The target is a Photosynthesis system II assembly factor Ycf48/Hcf136-like domain-containing protein from land plants.

Target sequence: MGWRADGGLWLLVRGGGLFLSKGTGIVEDFEEALVQSRGFGILDVGYRSKDEAWAAGGSGVLLKTTKGGKTWVHDRAADNIPGNLYSVKFIGDNQGFVLGNDGVLLRYVG

Starting nanobody, numbered sequentially along the chain: QVQLVESGGGLVQAGGSLRLACIASGRTSSIEAMAWFRQAPGKEREFVAAIIWDPTIEYYGESVKGRFTISRDNAKNTVYLQMNRLKPEDTAVYFCAAESPGFVFVPRQSSYQFWGQGTQVTVSS

A model of the two together, with the target as the first chain:
């Protein structure tokens, strides 16, 4: 699990489902995020800001939210990448990376 | 809403040089990366070079590293490809590509939303 940029939490469950806390406290209820991941599990989530984040997963799954995790849409940047995308990290202002199998590295530009 | 126009292609002898330009117009303030790809007859489109705006980072395909230099002129929304020590194997149509904010797999053509029509480079032996 990890922190959203708004101080809320996200967590991953067995089977690759994504859950988001309804508030910013650990005791808050969680709700399942609707992710269209073609049946592959989500492996990591990285927030750039309160509204913008990416979810990475198996078989080149990459999804983007612009609404803090309420909706997730396909990100074509990972199209035709056959391996898993297993890490999404943001460092400093606008440095961000997605890591995948076989040396795959996506870089945030912005 | 971004248009890209390549120029500077032509015929050159092996060992020679060319400088390609790609001029962006439209909503150019949204461009965060630009790249050059090339396609020889009967081959797949190949990554040549890319430049990211902030921080400024240059990427080169292995076959052109040390011979080609990518650069930019933000005042003119233009990216250049200086091609030195040209070989017949560099003969191709060269395409300019651009991408707005987001993740980019830099050498992968599917990461770029905007494309020019291409300019022909022919290197004779």
């Amino acid at each position: 699990m990890g922190w959203r940029a708004d101080g809320g939490l996200w967590l991953l469950v067995r089977g690759g489902g994504l859950f988001l806390s309804k508030g910013t406290g650990i005791v808050e209820d969680f709700e399942e995020a609707l992710v269209q991941s073609r049946g592959f599990g989500i492996l990591d989530v990285g927030y750039r800001s309160k509204d913008e984040a990416w979810a990475a997963g198996g078989s080149g799954v990459l999804l983007k939210t612009t609404k803090g995790g309420k909706t997730w849409v396909h990100d074509r940047a990972a199209d035709n990448i056959p391996g898993n995308l297993y890490s999404v990290k943001f460092i400093g202002d606008n440095q961000g990376f997605v890591l995948g199998n076989d040396g795959v590295l996506l870089r945030y530009v912005g | 809403q971004v248009q890209l126009v390549e120029s500077g292609g032509g015929l050159v002898q092996a060992g020679g040089s060319l400088r390609l330009a790609c001029i962006a117009s439209g909503r150019t303030s949204s461009i965060e990366a630009m790249a050059w790809f090339r396609q020889a007859p009967g081959k797949e489109r190949e990554f040549v070079a890319a430049i990211i705006w902030d921080p400024t980072i240059e990427y080169y395909g292995e076959s052109v590293k040390g011979r080609f230099t990518i650069s930019r002129d933000n005042a003119k929304n233009t990216v250049y490809l200086q091609m030195n020590r040209l070989k017949p194997e560099d003969t191709a149509v060269y395409f300019c590509a651009a991408e707005s904010p987001g993740f980019v797999f830099v050498p992968r053509q599917s990461s770029y939303q905007f494309w020019g029509q291409g300019t022909q480079v022919t290197v004779s032996s």

Every structure and binding effect described here is predicted, and none is measured.

The first variant puts leucine in place of the nanobody's Tyr59 in CDR2 and of Phe105 and Tyr112 in CDR3, with alanine in place of nearby Pro101. These swaps are expected to hurt badly. In the starting design, Tyr59 hydrogen-bonds to target Arg107, and Phe105 rests on a hydrophobic patch formed by target Ile81, Val104 and Leu106. Leucine cannot make that hydrogen bond, and no reliable complex emerges, so the starting design remains the parent sequence.

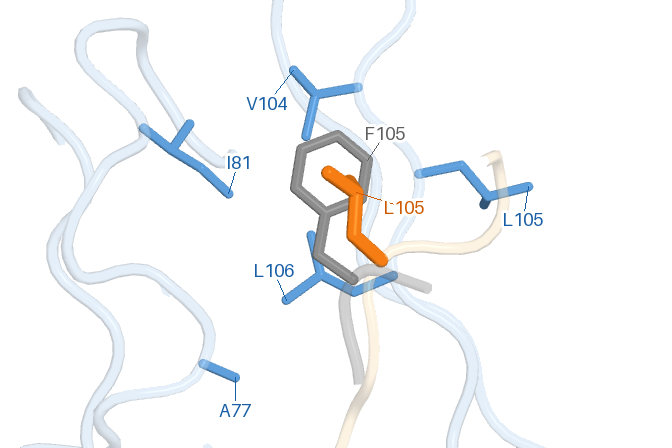
Leucine in place of Phe105 near target Ile81, Val104 and Leu106, with the old side chain gray, the new one orange and target residues blue. In every panel, a dashed line is a polar contact in that particular model; the text counts only contacts that most of the models share.

Glutamine in place of Ile57 in CDR2, tryptophan in place of Pro101 and valine in place of Phe103 in CDR3 are expected to hurt severely. The parent's Phe103 nestles among target residues including Trp54, Phe90, Val98, Leu106 and Tyr108. Valine is probably too short for this hydrophobic pocket, though the variant's placement is uncertain.

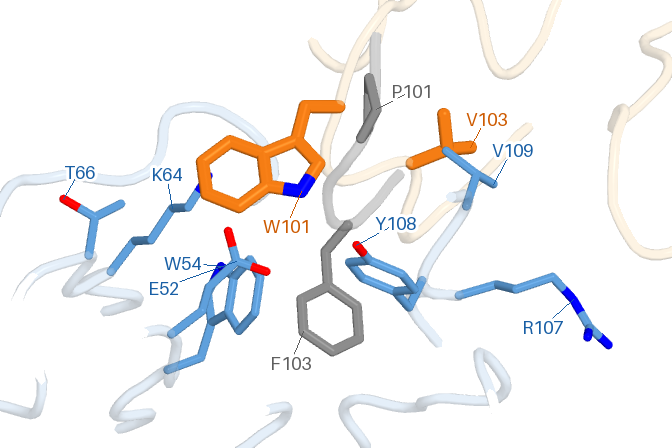
Valine 103 and tryptophan 101, overlaid on the parent's pose near target Trp54, Lys64 and Tyr108.

With arginine in place of both Ala33 in CDR1 and Phe103, plus alanine in place of Pro101, the change is expected to hurt greatly. Ala33 and Pro101 only graze the target. Burying a charge in Phe103's pocket seems the likelier problem, but there is no dependable model to confirm it.

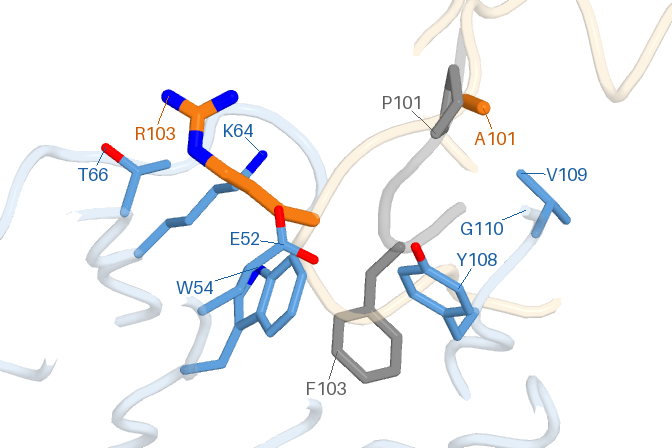
Arginine 103 and alanine 101, overlaid on the parent's pose near target Trp54, Tyr108 and Val109.

Another variant has methionine in place of Phe103, glutamine in place of Val104, aspartate in place of Ser110 and glutamine in place of Ser111, all in CDR3. It is expected to hurt binding badly. Beyond the pocket, the swaps affect residues that hydrogen-bond to target Arg107, Arg76 and Ala77. The new contacts are unresolved.

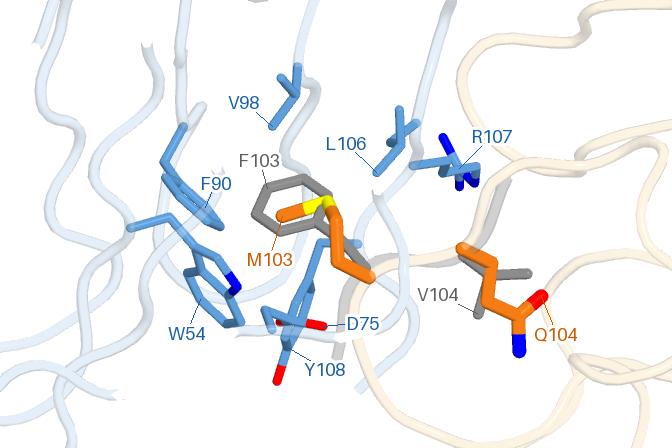
Methionine 103 and glutamine 104 on the binder, beside target Trp54, Leu106 and Arg107.

Tryptophan in place of Phe103, tyrosine in place of Arg108 and leucine in place of Ser111 are expected to hurt sharply. The parent's Arg108 ties CDR3 to the backbone of target Asp79 and Asn80, and Ser111 ties it to Ala77. Losing those hydrogen bonds or crowding the pocket could explain why no convincing complex forms.

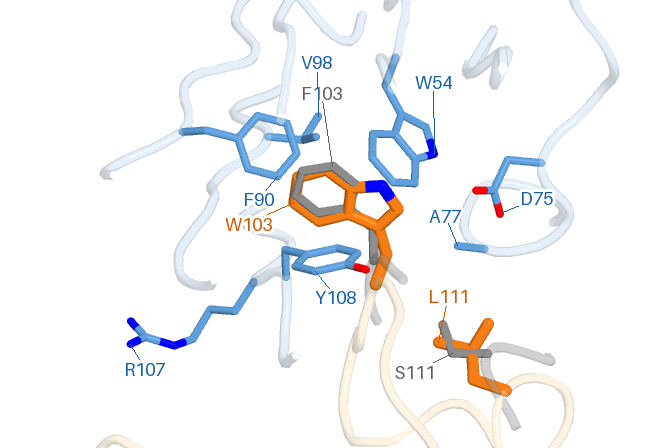
Tryptophan 103 and leucine 111 with target Trp54, Ala77 and Phe90.

Next come methionine in place of Phe103, leucine in place of Phe105 and arginine in place of Tyr112, a combination expected to hurt a great deal. Tyr112 hardly reaches target Arg76, but both phenylalanines cover hydrophobic surface. Aliphatic replacements may fit less well, although their positions cannot be trusted.

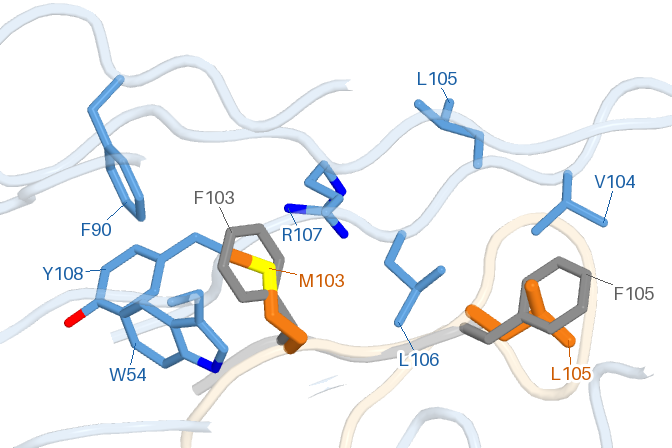
Methionine 103 and leucine 105 near target Trp54, Phe90 and Leu106.

Asparagine in place of Glu32 in CDR1 joins serine in place of Gly102, proline in place of Phe105 and glycine in place of Ser110. The set is expected to hurt severely. The parent's Gly102 and Val104 form backbone hydrogen bonds with target Val109 and Arg107. A nearby proline might distort that pairing, but the variant's binding mode is unclear.

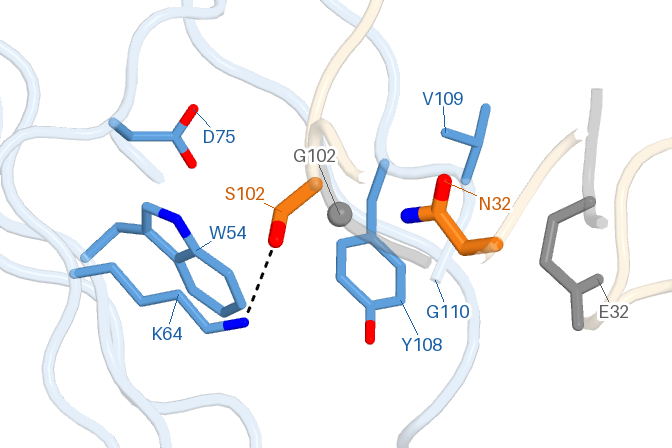
Serine 102 and asparagine 32 near target Lys64, Val109 and Gly110.

In CDR3, serine in place of Glu99, asparagine in place of Phe103, tyrosine in place of Phe105 and lysine in place of Arg108 are expected to hurt greatly. Serine cannot keep Glu99's salt bridge to target Arg76, and asparagine is small and polar for the pocket. Either could contribute to the lack of a credible complex.

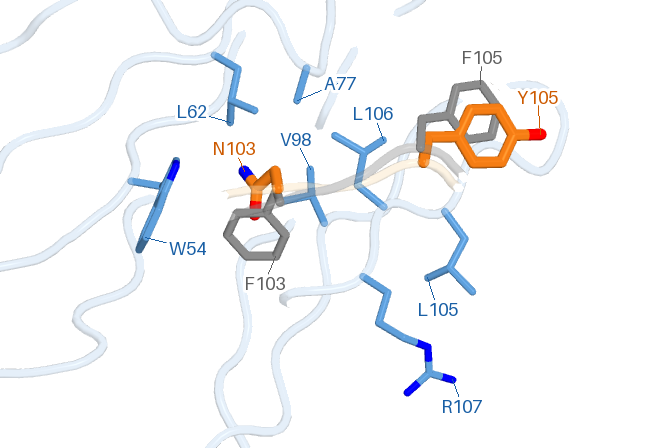
Asparagine 103 and tyrosine 105, overlaid on the parent's pose near target Trp54, Val98 and Leu106.

Valine in place of Ala33, asparagine in place of Asp54 in CDR2, tryptophan in place of Pro101 and histidine in place of Phe103 are expected to hurt badly. Of these, only Phe103 makes substantial contact in the parent. Histidine's ring may be too polar to substitute, though the variant cannot be placed reliably.

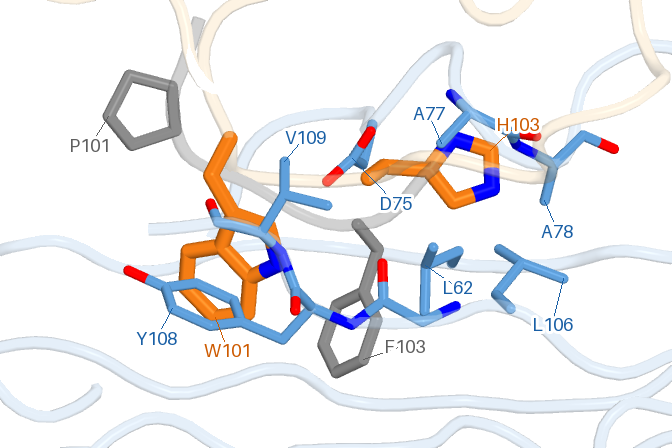
Histidine 103 and tryptophan 101, overlaid on the parent's pose near target Asp75, Leu106 and Tyr108.

A variant with phenylalanine in place of Tyr59, leucine in place of Gly102 and proline in place of Phe105 is expected to hurt binding sharply. The hydroxyl that bonds to target Arg107 disappears, and the CDR3 backbone may be strained. Even with Phe103 intact, the complex is uncertain.

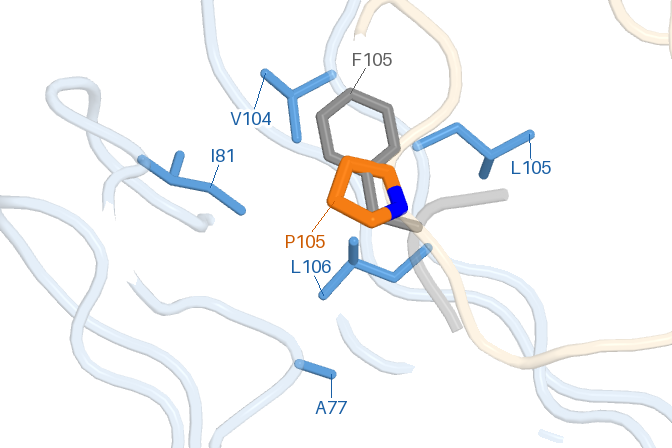
Proline in place of Phe105 beside target Ile81, Val104 and Leu106.

Threonine in place of Asp54, aspartate in place of Glu99, glycine in place of Phe105 and isoleucine in place of Val106 are expected to help. The binder's Arg108 now leans on target Ile81, while Ser110 and Tyr112 gain hydrogen bonds to target Asp79 and Arg76, respectively. Thr54 stays peripheral, and Ile106 makes no lasting contact.

There are losses too: Phe105's packing, the salt bridge to target Arg76, and the contacts of Ile57 and Tyr59 with target Arg107. Glycine may let CDR3 settle against the target's loop, but no swap is tested alone. All four carry into the new parent sequence.

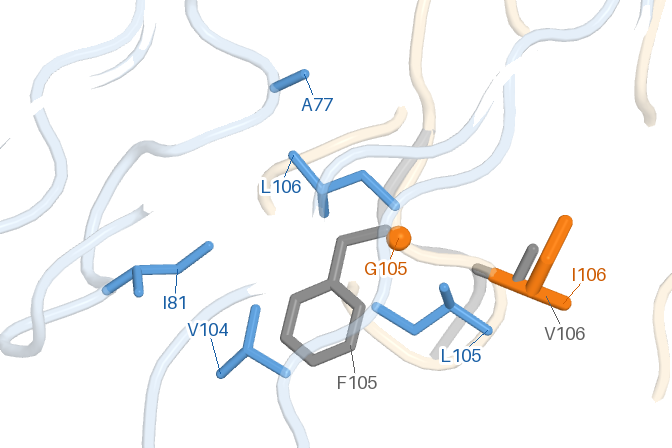
Glycine 105 and isoleucine 106 on the binder, near target Ile81, Leu105 and Leu106.

On that background, lysine in place of Glu32, isoleucine in place of Val104 and aspartate in place of Ser110 are expected to help. Asp110 sits against target Asn80 and hydrogen-bonds to it, replacing serine's bonds to target Arg76 and Asp79. Ile104 keeps valine's contacts, Lys32 only brushes the target, and Ser111 and Tyr112 lose their hydrogen bonds. A carboxylate suits asparagine's amide, which may offset those losses. This variant becomes the parent sequence.

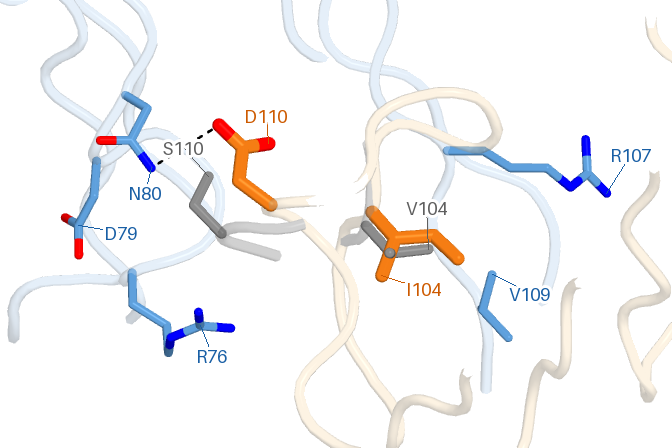
Isoleucine 104 and aspartate 110 with target Asn80, Arg107 and Val109.

Glutamine in place of Lys32, glutamate in place of Thr54, valine in place of Ile104 and glycine in place of Asp110 are expected to hurt. Gln32 lies against target Val109 and Gly110, and hydrogen bonds to target Arg76 and Ala77 return. However, Glu54 has no stable contact and glycine gives up target Asn80, which may be the more valuable partner.

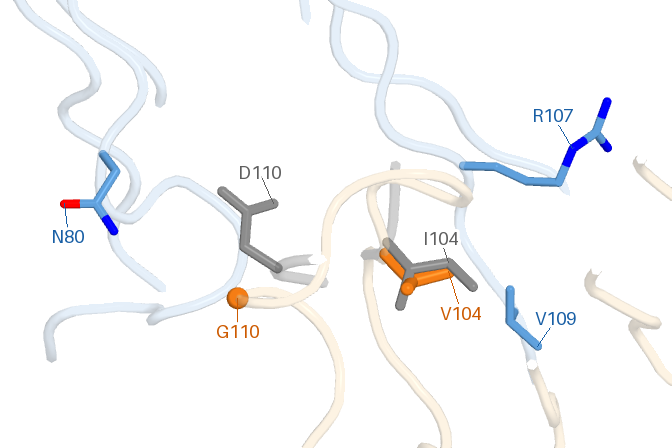
Valine 104 and glycine 110 on the binder, with target Asn80, Arg107 and Val109.

Threonine in place of Pro101, aspartate in place of Gly102 and valine in place of Ile104 are together expected to help. Asp102 forms a salt bridge with target Lys64, packs against target Trp54 and Asp75, and extends the backbone bonding from target Val109 to Gly110. Thr101 and Phe103 now reach target Ala77, while Asp110 holds target Asn80 through a backbone bond.

These gains plausibly outweigh the like charge of target Asp75 and the lost packing at target Ile81 and Gly96. Valine and isoleucine make the same contacts at binder position 104, so that swap probably matters less. All three enter the parent sequence.

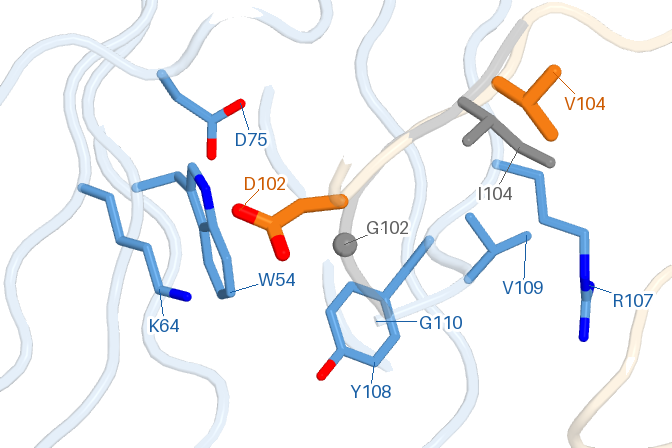
Aspartate 102 and valine 104 on the binder, near target Trp54, Lys64, Asp75 and Val109.

Lysine in place of Pro55 and glycine in place of Tyr59, both in CDR2, plus threonine in place of Asp110, are expected to hurt. Lys55 gains hydrogen bonds to target Asn94, and Thr110 keeps the Asn80 contacts. Ile52 slips off target Arg107 and CDR3 loses some packing, but the contacts do not clearly explain the result.

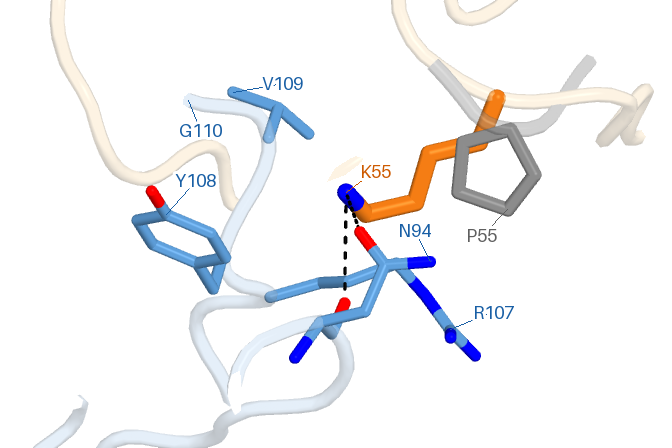
Lysine in place of Pro55 beside target Asn94, Tyr108 and Val109.

Leucine in place of Lys32, aspartate in place of Thr101, tryptophan in place of Phe103 and tyrosine in place of Val104 are expected to hurt severely. Trp103 still occupies the pocket, and Tyr104 keeps its backbone bond. Asp101 gains a salt bridge to target Arg76 but brings more negative charge near target Asp75, while Asp110 loses its hydrogen bond. Repulsion or crowding may be responsible.

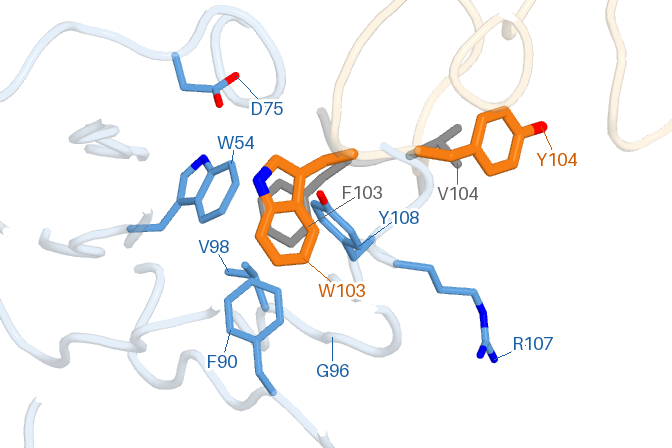
Tryptophan 103 and tyrosine 104 among target Trp54, Phe90 and Arg107.

Putting serine in place of Thr101, proline in place of Asp102 and leucine in place of Gly105 is expected to hurt greatly. Ser101 hydrogen-bonds to target Asp75, and Leu105 covers the patch around target Ile81. Proline, however, forfeits the salt bridge to target Lys64 and the backbone bond to target Gly110, losses that probably outweigh the new contacts.

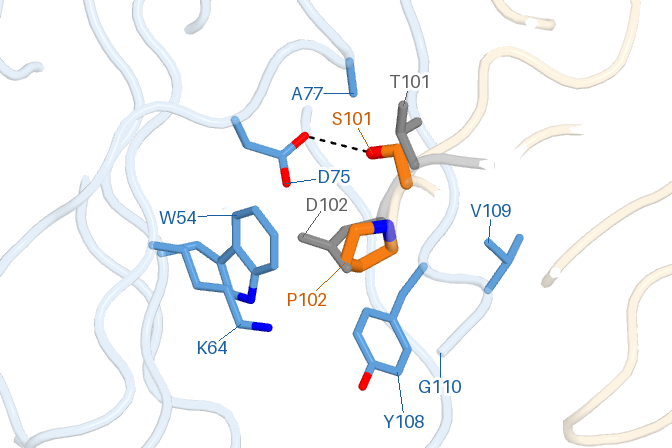
Proline 102 and serine 101 near target Trp54, Lys64 and Asp75.

Leucine in place of Phe103, threonine in place of Arg108 and glutamate in place of Asp110 are expected to hurt badly. Leu103 no longer reaches target Ala77, Phe90, Phe97 or Arg107, suggesting an underfilled pocket. Thr108 has no persistent contact, and Glu110 touches target Asn80 without a hydrogen bond.

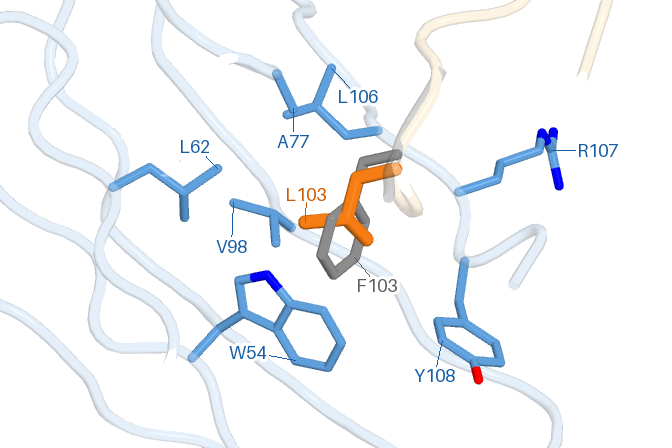
Leucine in place of Phe103 among target Trp54, Val98, Leu106 and Tyr108.

With isoleucine in place of Pro55, tryptophan in place of Asp102, lysine in place of Phe103 and methionine in place of Gly105, the change is expected to hurt sharply. It removes the partner of target Lys64 and offers a charge to the hydrophobic pocket. Both are plausible causes, though no trustworthy complex is available to inspect.

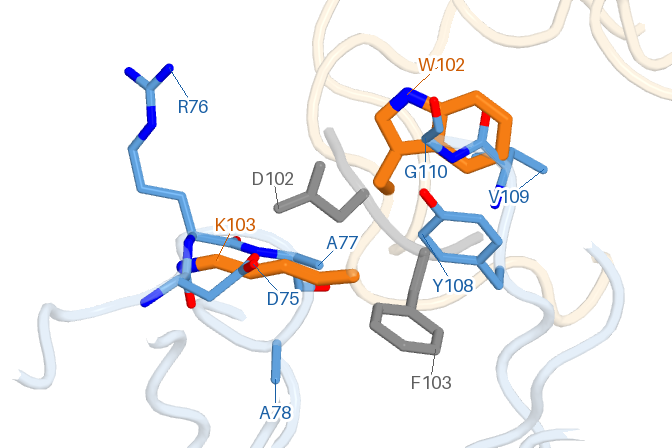
Tryptophan 102 and lysine 103, overlaid on the parent's pose near target Asp75, Tyr108 and Val109.

The best design is the parent sequence carrying Lys32, Thr54, Asp99, Thr101, Asp102, Gly105, Ile106 and Asp110. Together, these swaps are expected to help greatly relative to the start, and the interface is modelled with confidence.

Final sequence: QVQLVESGGGLVQAGGSLRLACIASGRTSSIKAMAWFRQAPGKEREFVAAIIWTPTIEYYGESVKGRFTISRDNAKNTVYLQMNRLKPEDTAVYFCAADSTDFVGIPRQDSYQFWGQGTQVTVSS

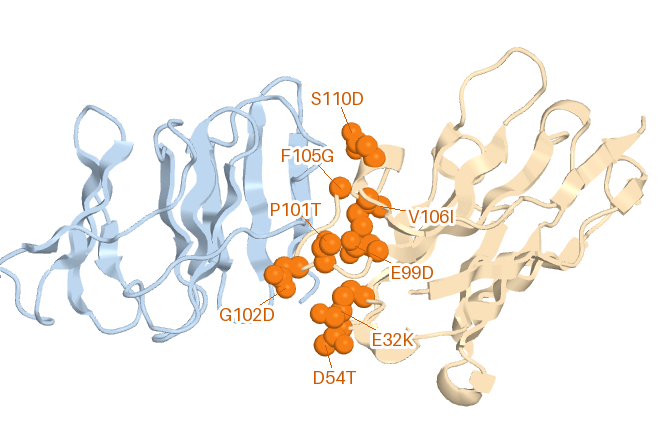
The whole final complex, with the target pale blue, the binder pale orange and side chains that differ from the start as orange spheres.

Against this target, the predictions favor an interface carried by CDR3, with phenylalanine at binder position 103 filling the pocket around target Trp54, Phe90 and Tyr108. Beside it, they favor aspartate at 102 to pair with target Lys64, and valine or isoleucine at 104, whose backbone bonds to target Arg107. Thr101 against target Ala77, Asp110 against target Asn80, and Lys32 and Ile52 against target Val109 complete the interface. Binder position 105 can be as small as glycine.

The predictions argue against replacing Phe103, since every variant that does so fares far worse, always in the company of other swaps. With the same caveat, they discourage proline at binder positions 102 and 105, extra negative charge near target Asp75, and giving up target Asn80. New contacts elsewhere do not by themselves make a better predicted binder.